# Shaping a minibinder against GhoS

A proline sits in a loop of the endoribonuclease GhoS, between a strand and a helix, offering a binder a rigid, nonpolar ring to lean on. We follow an 80-residue helical minibinder as it is changed around this site. Structures and binding outcomes here all come from computation, not from measurement.

The target: MSQSATTCFVVTFRYQEEGLADLAKLTGQLTLQGFVTSVADENGVPHELGSNSFALITPLDQEDVRQLAQKLGQVALGKAPEADIVTYEDYVKRLHTDT

The starting binder: DDDDDDDDDEEEEIRRAFQGFFRIVRIILSLSDDVDEEIIEGARKVRDLASVAERGDVNPDALEEARELIRKLAREVLNN

Computed backbone of the complex, before any changes:
């Protein structure tokens, strides 16, 4: 059984920021639940995710993770944010393509 | 011989998968306003499956069973 059981996803939130504390609330809620704000590459070098972006290694499907993360963001912010999700692999590809 | 690296890697990947399952169960519980007995039973089942995996009984059927169970629980919370 050498196949991967989990995938690393990156969720990016978008919302109307109403104060400096919104990012802190979001970050606190997401990191409490195991999301991280940086991901190490194959060489062990950490890469900070963009603002409002959080990663999770999980066995769940991509859409399920997006919806759960969106609910966590709603709890943190008191308002429903938009949540977009990609795999970490695709996230990295987008960075290289934009350079 | 010390040629257990492949088994250790597979076992570690399965442990990581069940740690990910526990993380999702915590999220589901944190989002539930009601302590639903179905959610509690689902969380207990995931814990039981993880116990089997931790004893070295690597079983891909157990991973798939846990994944489907967690998806069911997640959909219940998302639909409420």

The binder's first and third helices face that proline, Pro59, and its surroundings. Each round modifies the best design so far and is compared with it. Changes are always in the binder, and the contact partners named belong to the target.

## The Pro59 loop and its neighboring helices

Round 1 tries E10D+G20M+A74K. The binder's Glu10 has no steady partner, Gly20 grazes Ile57 and Pro59, and Ala74 rests on Leu68. Would binding get stronger?

Result: No, it is predicted to weaken, and no reliable bound arrangement emerges. Larger side chains at 20 and 74 may crowd the interface, but the changes cannot be separated.

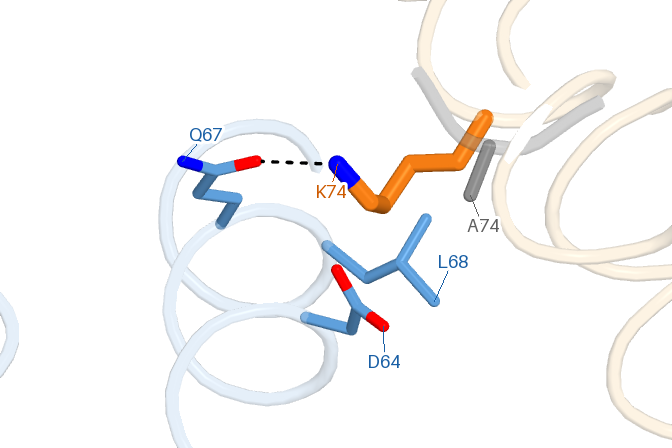
A74K near the target's Asp64, Gln67 and Leu68, with the old side chain gray, the new one orange and target residues blue. In every panel, a dashed line is a polar contact in that particular model; some don't hold up in repeat predictions, and the text doesn't count them.

Round 2 tries S30F. Ser30 only brushes the target's Gln33 and Leu72. Is this a downgrade?

Result: No, a predicted upgrade, and we keep it. Phe30 lies against Gln29, Gln33, Leu72 and Val75, probably covering nonpolar surface that serine leaves exposed.

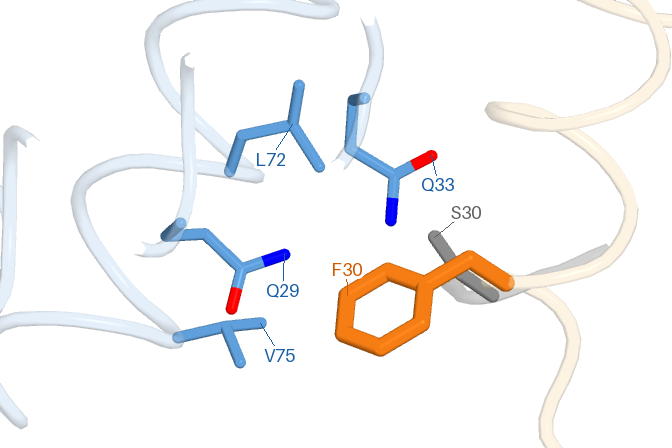
S30F with the target's Gln29, Gln33, Leu72 and Val75.

Round 3 tries I24T+A62L. Ile24 leans on the target's Leu60, while Ala62 has no lasting contact. What happens to affinity?

Result: Predicted affinity rises, and both changes stay. Thr24 hydrogen-bonds to Thr58 and touches Pro59 and Leu60, while Leu62 stays off the target. The binder's Phe21, Ile70 and Ala74 gain Thr6, Pro59 and Leu60 respectively, and its Arg23 loses Gly34. The hydrogen bond is a plausible cause, though neither change is tested alone.

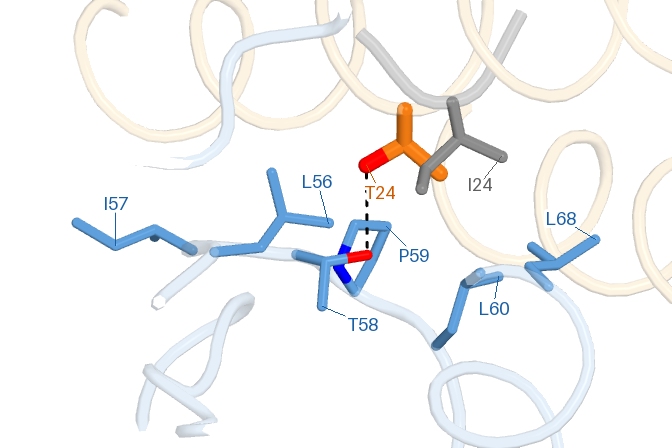
I24T beside the target's Leu56 through Leu60 and Leu68.

## Across from Pro59 and Leu72

Round 4 tries R67K. The binder's Arg67 lies against Pro59. Would lysine strengthen binding?

Result: No, predicted binding stays about the same, so arginine remains. Lys67 only skims Ala5 and Pro59, but another long, positive side chain seems an adequate substitute.

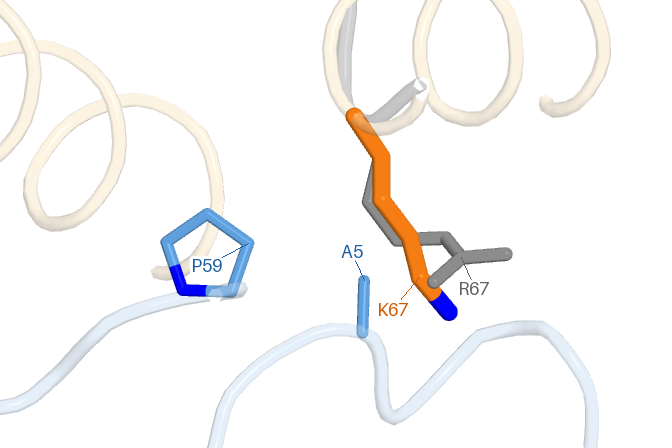
R67K with the target's Ala5 and Pro59.

Round 5 tries L31M+R67E. Leu31 nestles against the target's Leu68, Lys71 and Leu72, and Arg67 against Pro59. Should we count this as a step down?

Result: Yes, a predicted downgrade. Met31 loses Leu68, and Glu67 merely grazes Ser4, Ala5 and Pro59. Looser packing or the reversed charge could be responsible.

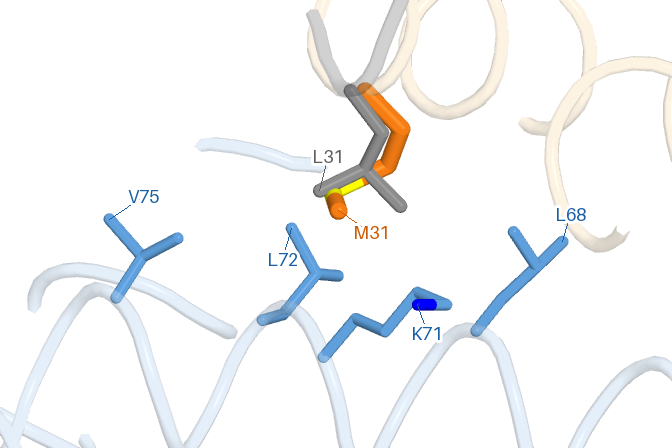
L31M with the target's Leu68, Lys71, Leu72 and Val75.

Round 6 tries R67N, again replacing the arginine on Pro59. What does that do to affinity?

Result: It lowers predicted affinity. Asn67 hardly reaches Pro59. Lysine's contact is also faint yet tolerated, so length or positive charge may matter more than this contact.

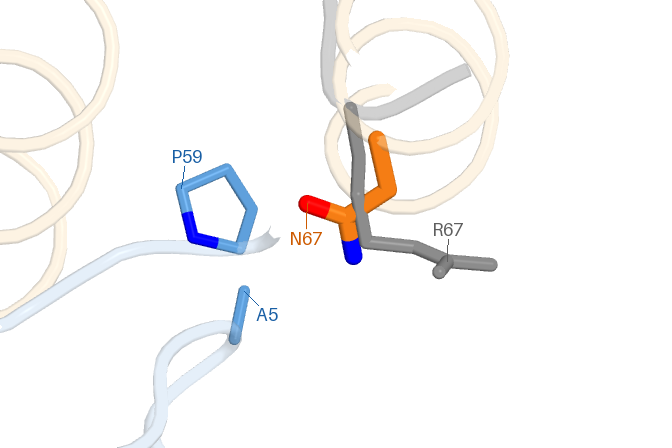
R67N with the target's Ala5 and Pro59.

Round 7 tries R23L+L31A+R67L. Arg23 brushes the target's Gln33 and Gly34, Leu31 meets Leu68, Lys71 and Leu72, and Arg67 meets Pro59. Would the binder hold tighter?

Result: No, it is predicted to bind far more weakly, and the complex cannot be placed with confidence. Shrinking the leucine while removing both positive charges may be too much at once.

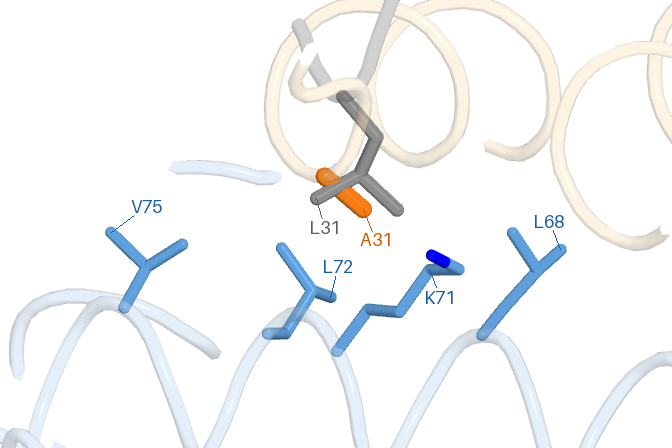
L31A, one of this round's changes, with the target's Leu68, Lys71, Leu72 and Val75.

## The central stretch of the binder's first helix

Round 8 tries F30Y+L31A. Phe30 covers the target's Gln29, Gln33, Leu72 and Val75, with Leu31 alongside on Leu68, Lys71 and Leu72. Is this variant a downgrade?

Result: Yes, in the prediction. Tyr30 keeps the ring's contacts and adds a hydrogen bond to Gln29, and the binder's Arg23 gains Gly34 and Leu56. But Ala31 retains only Lys71, making lost leucine packing the likelier cause.

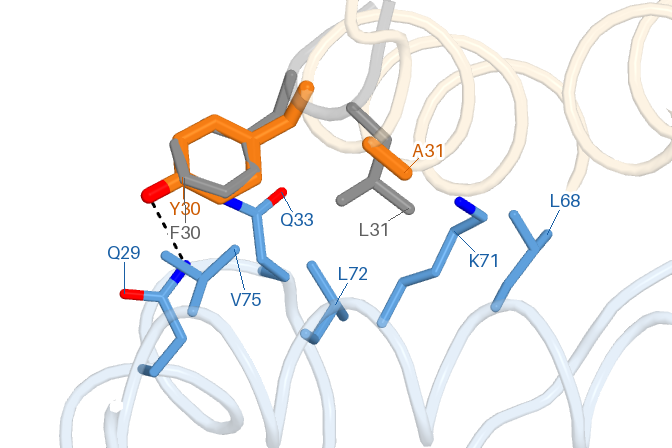
F30Y+L31A with the target's Gln29, Gln33, Leu68, Lys71, Leu72 and Val75.

Round 9 tries T24Q+I27V. Thr24 hydrogen-bonds to the target's Thr58 and touches Pro59 and Leu60, while Ile27 sits among Gln33, Leu56, Leu68 and Leu72. How does affinity respond?

Result: Predicted affinity falls sharply, leaving no trustworthy model of the complex. Glutamine may be too long for threonine's niche, or valine too short to fill isoleucine's.

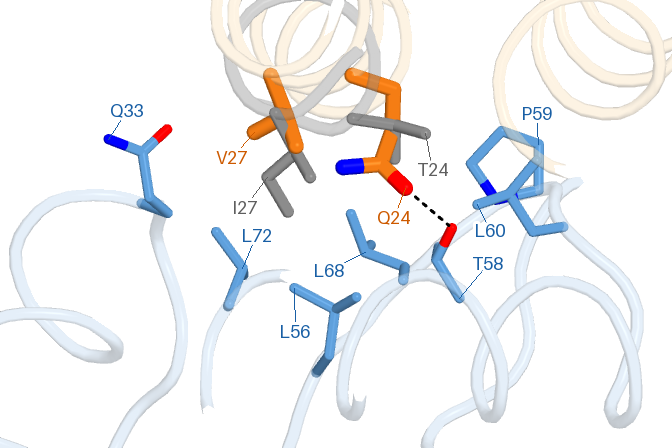
T24Q+I27V with the target's Gln33, Leu56, Thr58, Pro59, Leu60, Leu68 and Leu72.

Round 10 tries L31A alone, trimming the side chain that meets the target's Leu68, Lys71 and Leu72. Would binding improve?

Result: No, it is expected to weaken. Ala31 reaches only Lys71. The binder's Arg23 gains Gly34, but its Arg75 loses salt bridges to Asp61 and Asp64. Leucine's nonpolar bulk appears important, and its loss could be enough to explain round 8.

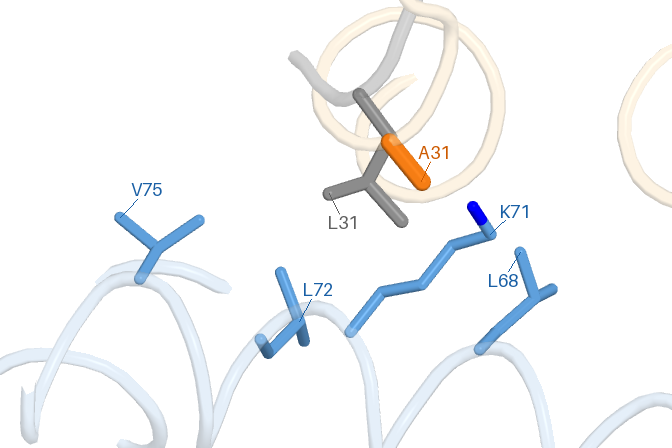
L31A with the target's Leu68, Lys71, Leu72 and Val75.

## Along the Leu68 helix and the Ile57 strand

Round 11 tries F21I+L78K. Phe21 touches the target's Thr6 and Pro59, and Leu78 lies along Asp64, Gln67, Leu68 and Lys71. Is this a step backward?

Result: Yes, a predicted downgrade. Lys78 forms a salt bridge with Asp64 and a hydrogen bond to Gln67, and the binder's Val77 backbone bonds to Lys71. However, Lys78 gives up Leu68 and Ile21 gives up Thr6, while the binder's Ile70 loses Pro59 and its Arg75 loses the Asp61 salt bridge. The polar gains apparently fail to cover the losses.

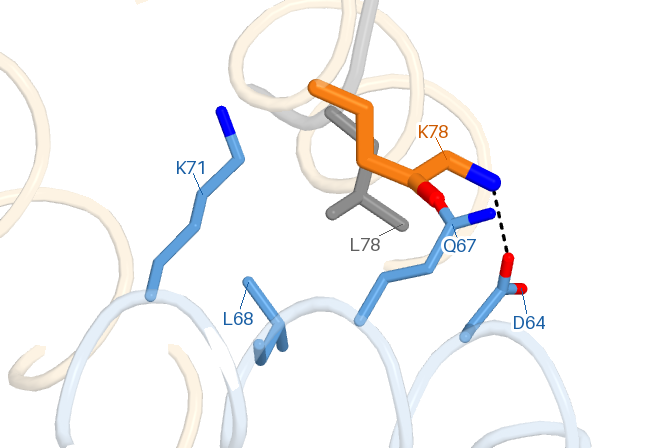
L78K with the target's Asp64, Gln67, Leu68 and Lys71.

Round 12 tries L31N+R67M. Leu31 contacts the target's Leu68, Lys71 and Leu72, and Arg67 contacts Pro59. Where does affinity go?

Result: Down, by prediction. Asn31 loses Leu72, and Met67 trades Pro59 for Ala5. The binder's Arg23 gains Gly34, but its Arg71 loses a salt bridge to Asp61. A polar amide probably suits this leucine patch poorly, though the methionine may contribute.

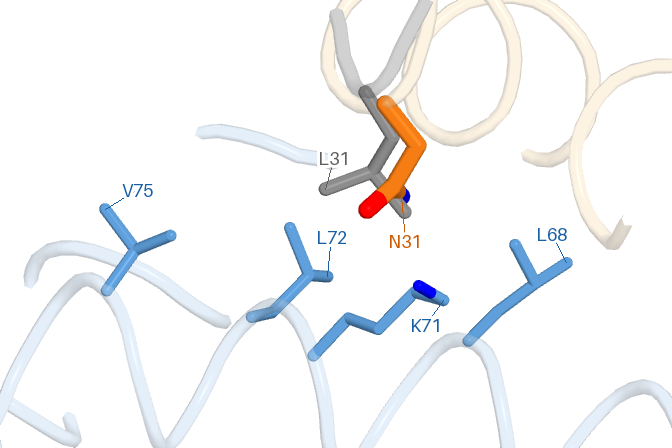
L31N with the target's Leu68, Lys71, Leu72 and Val75.

Round 13 tries G20A. Gly20 only skims the target's Ile57 and Pro59. Would alanine strengthen binding?

Result: Yes, predicted binding gets stronger, and we keep it. Ala20 settles against Ile57. Its methyl group likely fills a small gap, and alanine also favors a helix more than glycine does.

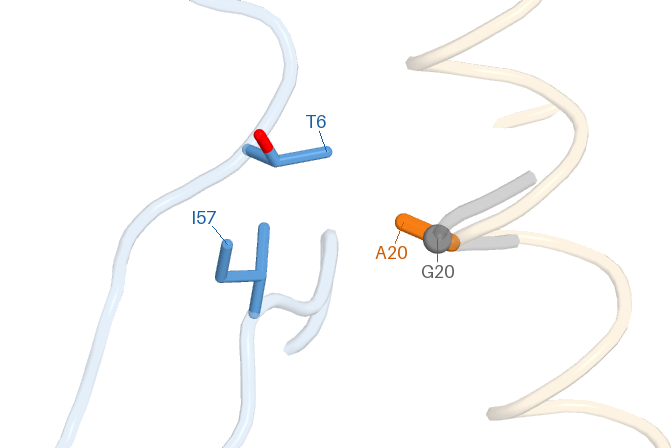
G20A with the target's Thr6 and Ile57.

## Away from the contact surface

Round 14 tries D1S+I40R+D61E. None of the binder's Asp1, Ile40 and Asp61 touches the target steadily. Is this a downgrade?

Result: No, a predicted upgrade, and all three carry forward. The replacements make no steady contact either, so contacts do not explain the gain.

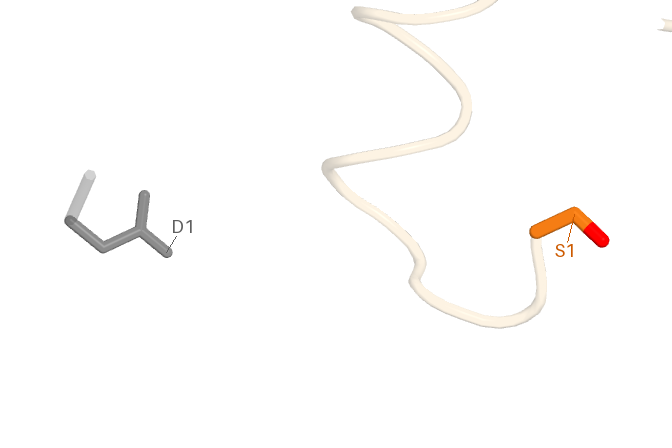
D1S, with the old binder laid onto the new pose and no target residue close enough to draw.

Round 15 tries D2N. The binder's Asp2 sits in a loop with no regular target partner. What does this do to affinity?

Result: Predicted affinity is essentially unchanged, so aspartate stays. Asn2 likewise finds no partner.

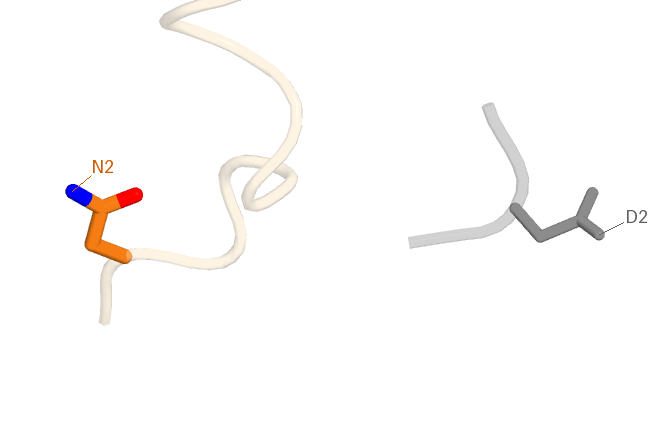
D2N, with the old binder laid onto the new pose and no target residue near enough to show.

## Around Gln67 and Lys71

Round 16 tries A20S+L78M. Ala20 rests on the target's Ile57, and Leu78 on Asp64, Gln67, Leu68 and Lys71. Would binding get stronger?

Result: No, it weakens in the prediction. Ser20 still touches Ile57 and the binder's Arg23 gains Gly34, but Met78 loses Leu68. That loss, or a hydroxyl against nonpolar Ile57, could explain the decline.

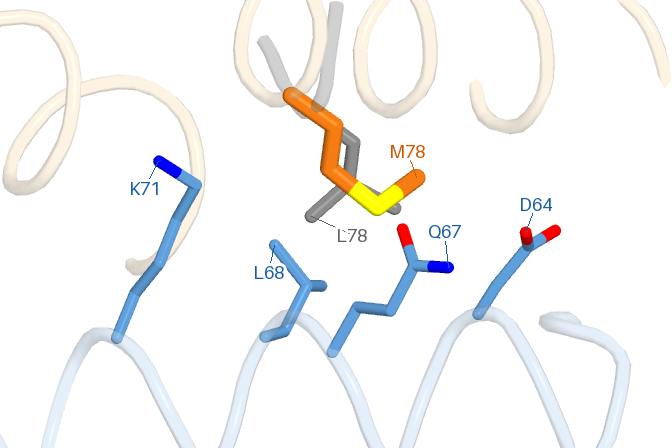
L78M with the target's Asp64, Gln67, Leu68 and Lys71.

Round 17 tries R23I+I70Q+L78F. Arg23 grazes the target's Gln33 and Gly34, Ile70 leans on Pro59, and Leu78 spans Asp64, Gln67, Leu68 and Lys71. Is this a downgrade?

Result: Yes, a large predicted one. Ile23 makes only glancing contacts, now including Leu56, and Gln70 still meets Pro59. Phe78 loses Asp64, and the binder's Ala74 loses Leu60. These modest shifts do not fully explain so large a drop.

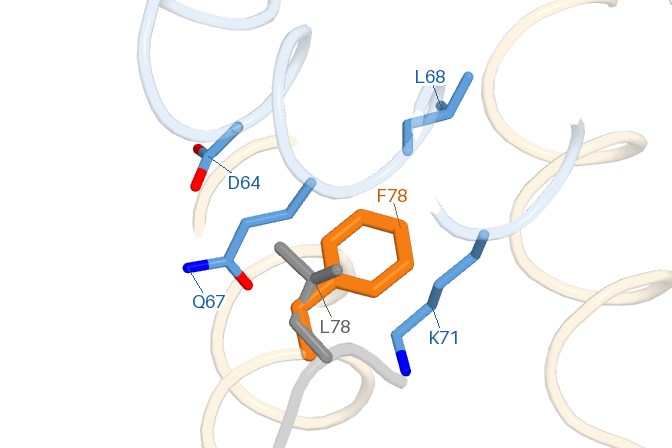
L78F with the target's Asp64, Gln67, Leu68 and Lys71.

## What GhoS wants from a binder

The best design overall comes from round 14 and carries D1S+G20A+I24T+S30F+I40R+D61E+A62L. It is predicted to bind far better than the start, with a confidently modelled interface.

Its sequence: SDDDDDDDDEEEEIRRAFQAFFRTVRIILFLSDDVDEEIREGARKVRDLASVAERGDVNPELLEEARELIRKLAREVLNN

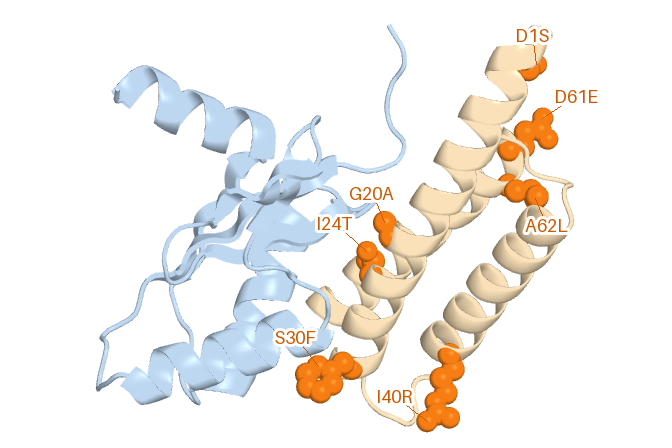
The whole final complex, with the target pale blue, the binder pale orange and side chains that differ from the start as orange spheres.

The predictions favor close-fitting nonpolar side chains against the target's helices: an aromatic ring at binder position 30 over Leu72 and Val75, and leucine at 31 against Leu68 and Leu72. The binder's Ile27 and Leu78 also look worth keeping, though they are only replaced alongside other changes.

Along the target's strand and Pro59 loop, the predictions favor alanine at 20 against Ile57 and, less certainly, threonine at 24 bonding to Thr58. Position 67 seems to prefer a long, positive side chain. The binder's Phe21 and Ile70 flank Pro59, its Ala74 meets Leu60, and its Arg71 forms a salt bridge with the target's Asp61.

The predictions argue against shrinking Leu31 or putting asparagine at 67. More tentatively, they discourage bulky residues at 20 and 74, and giving up nonpolar packing for new polar bonds.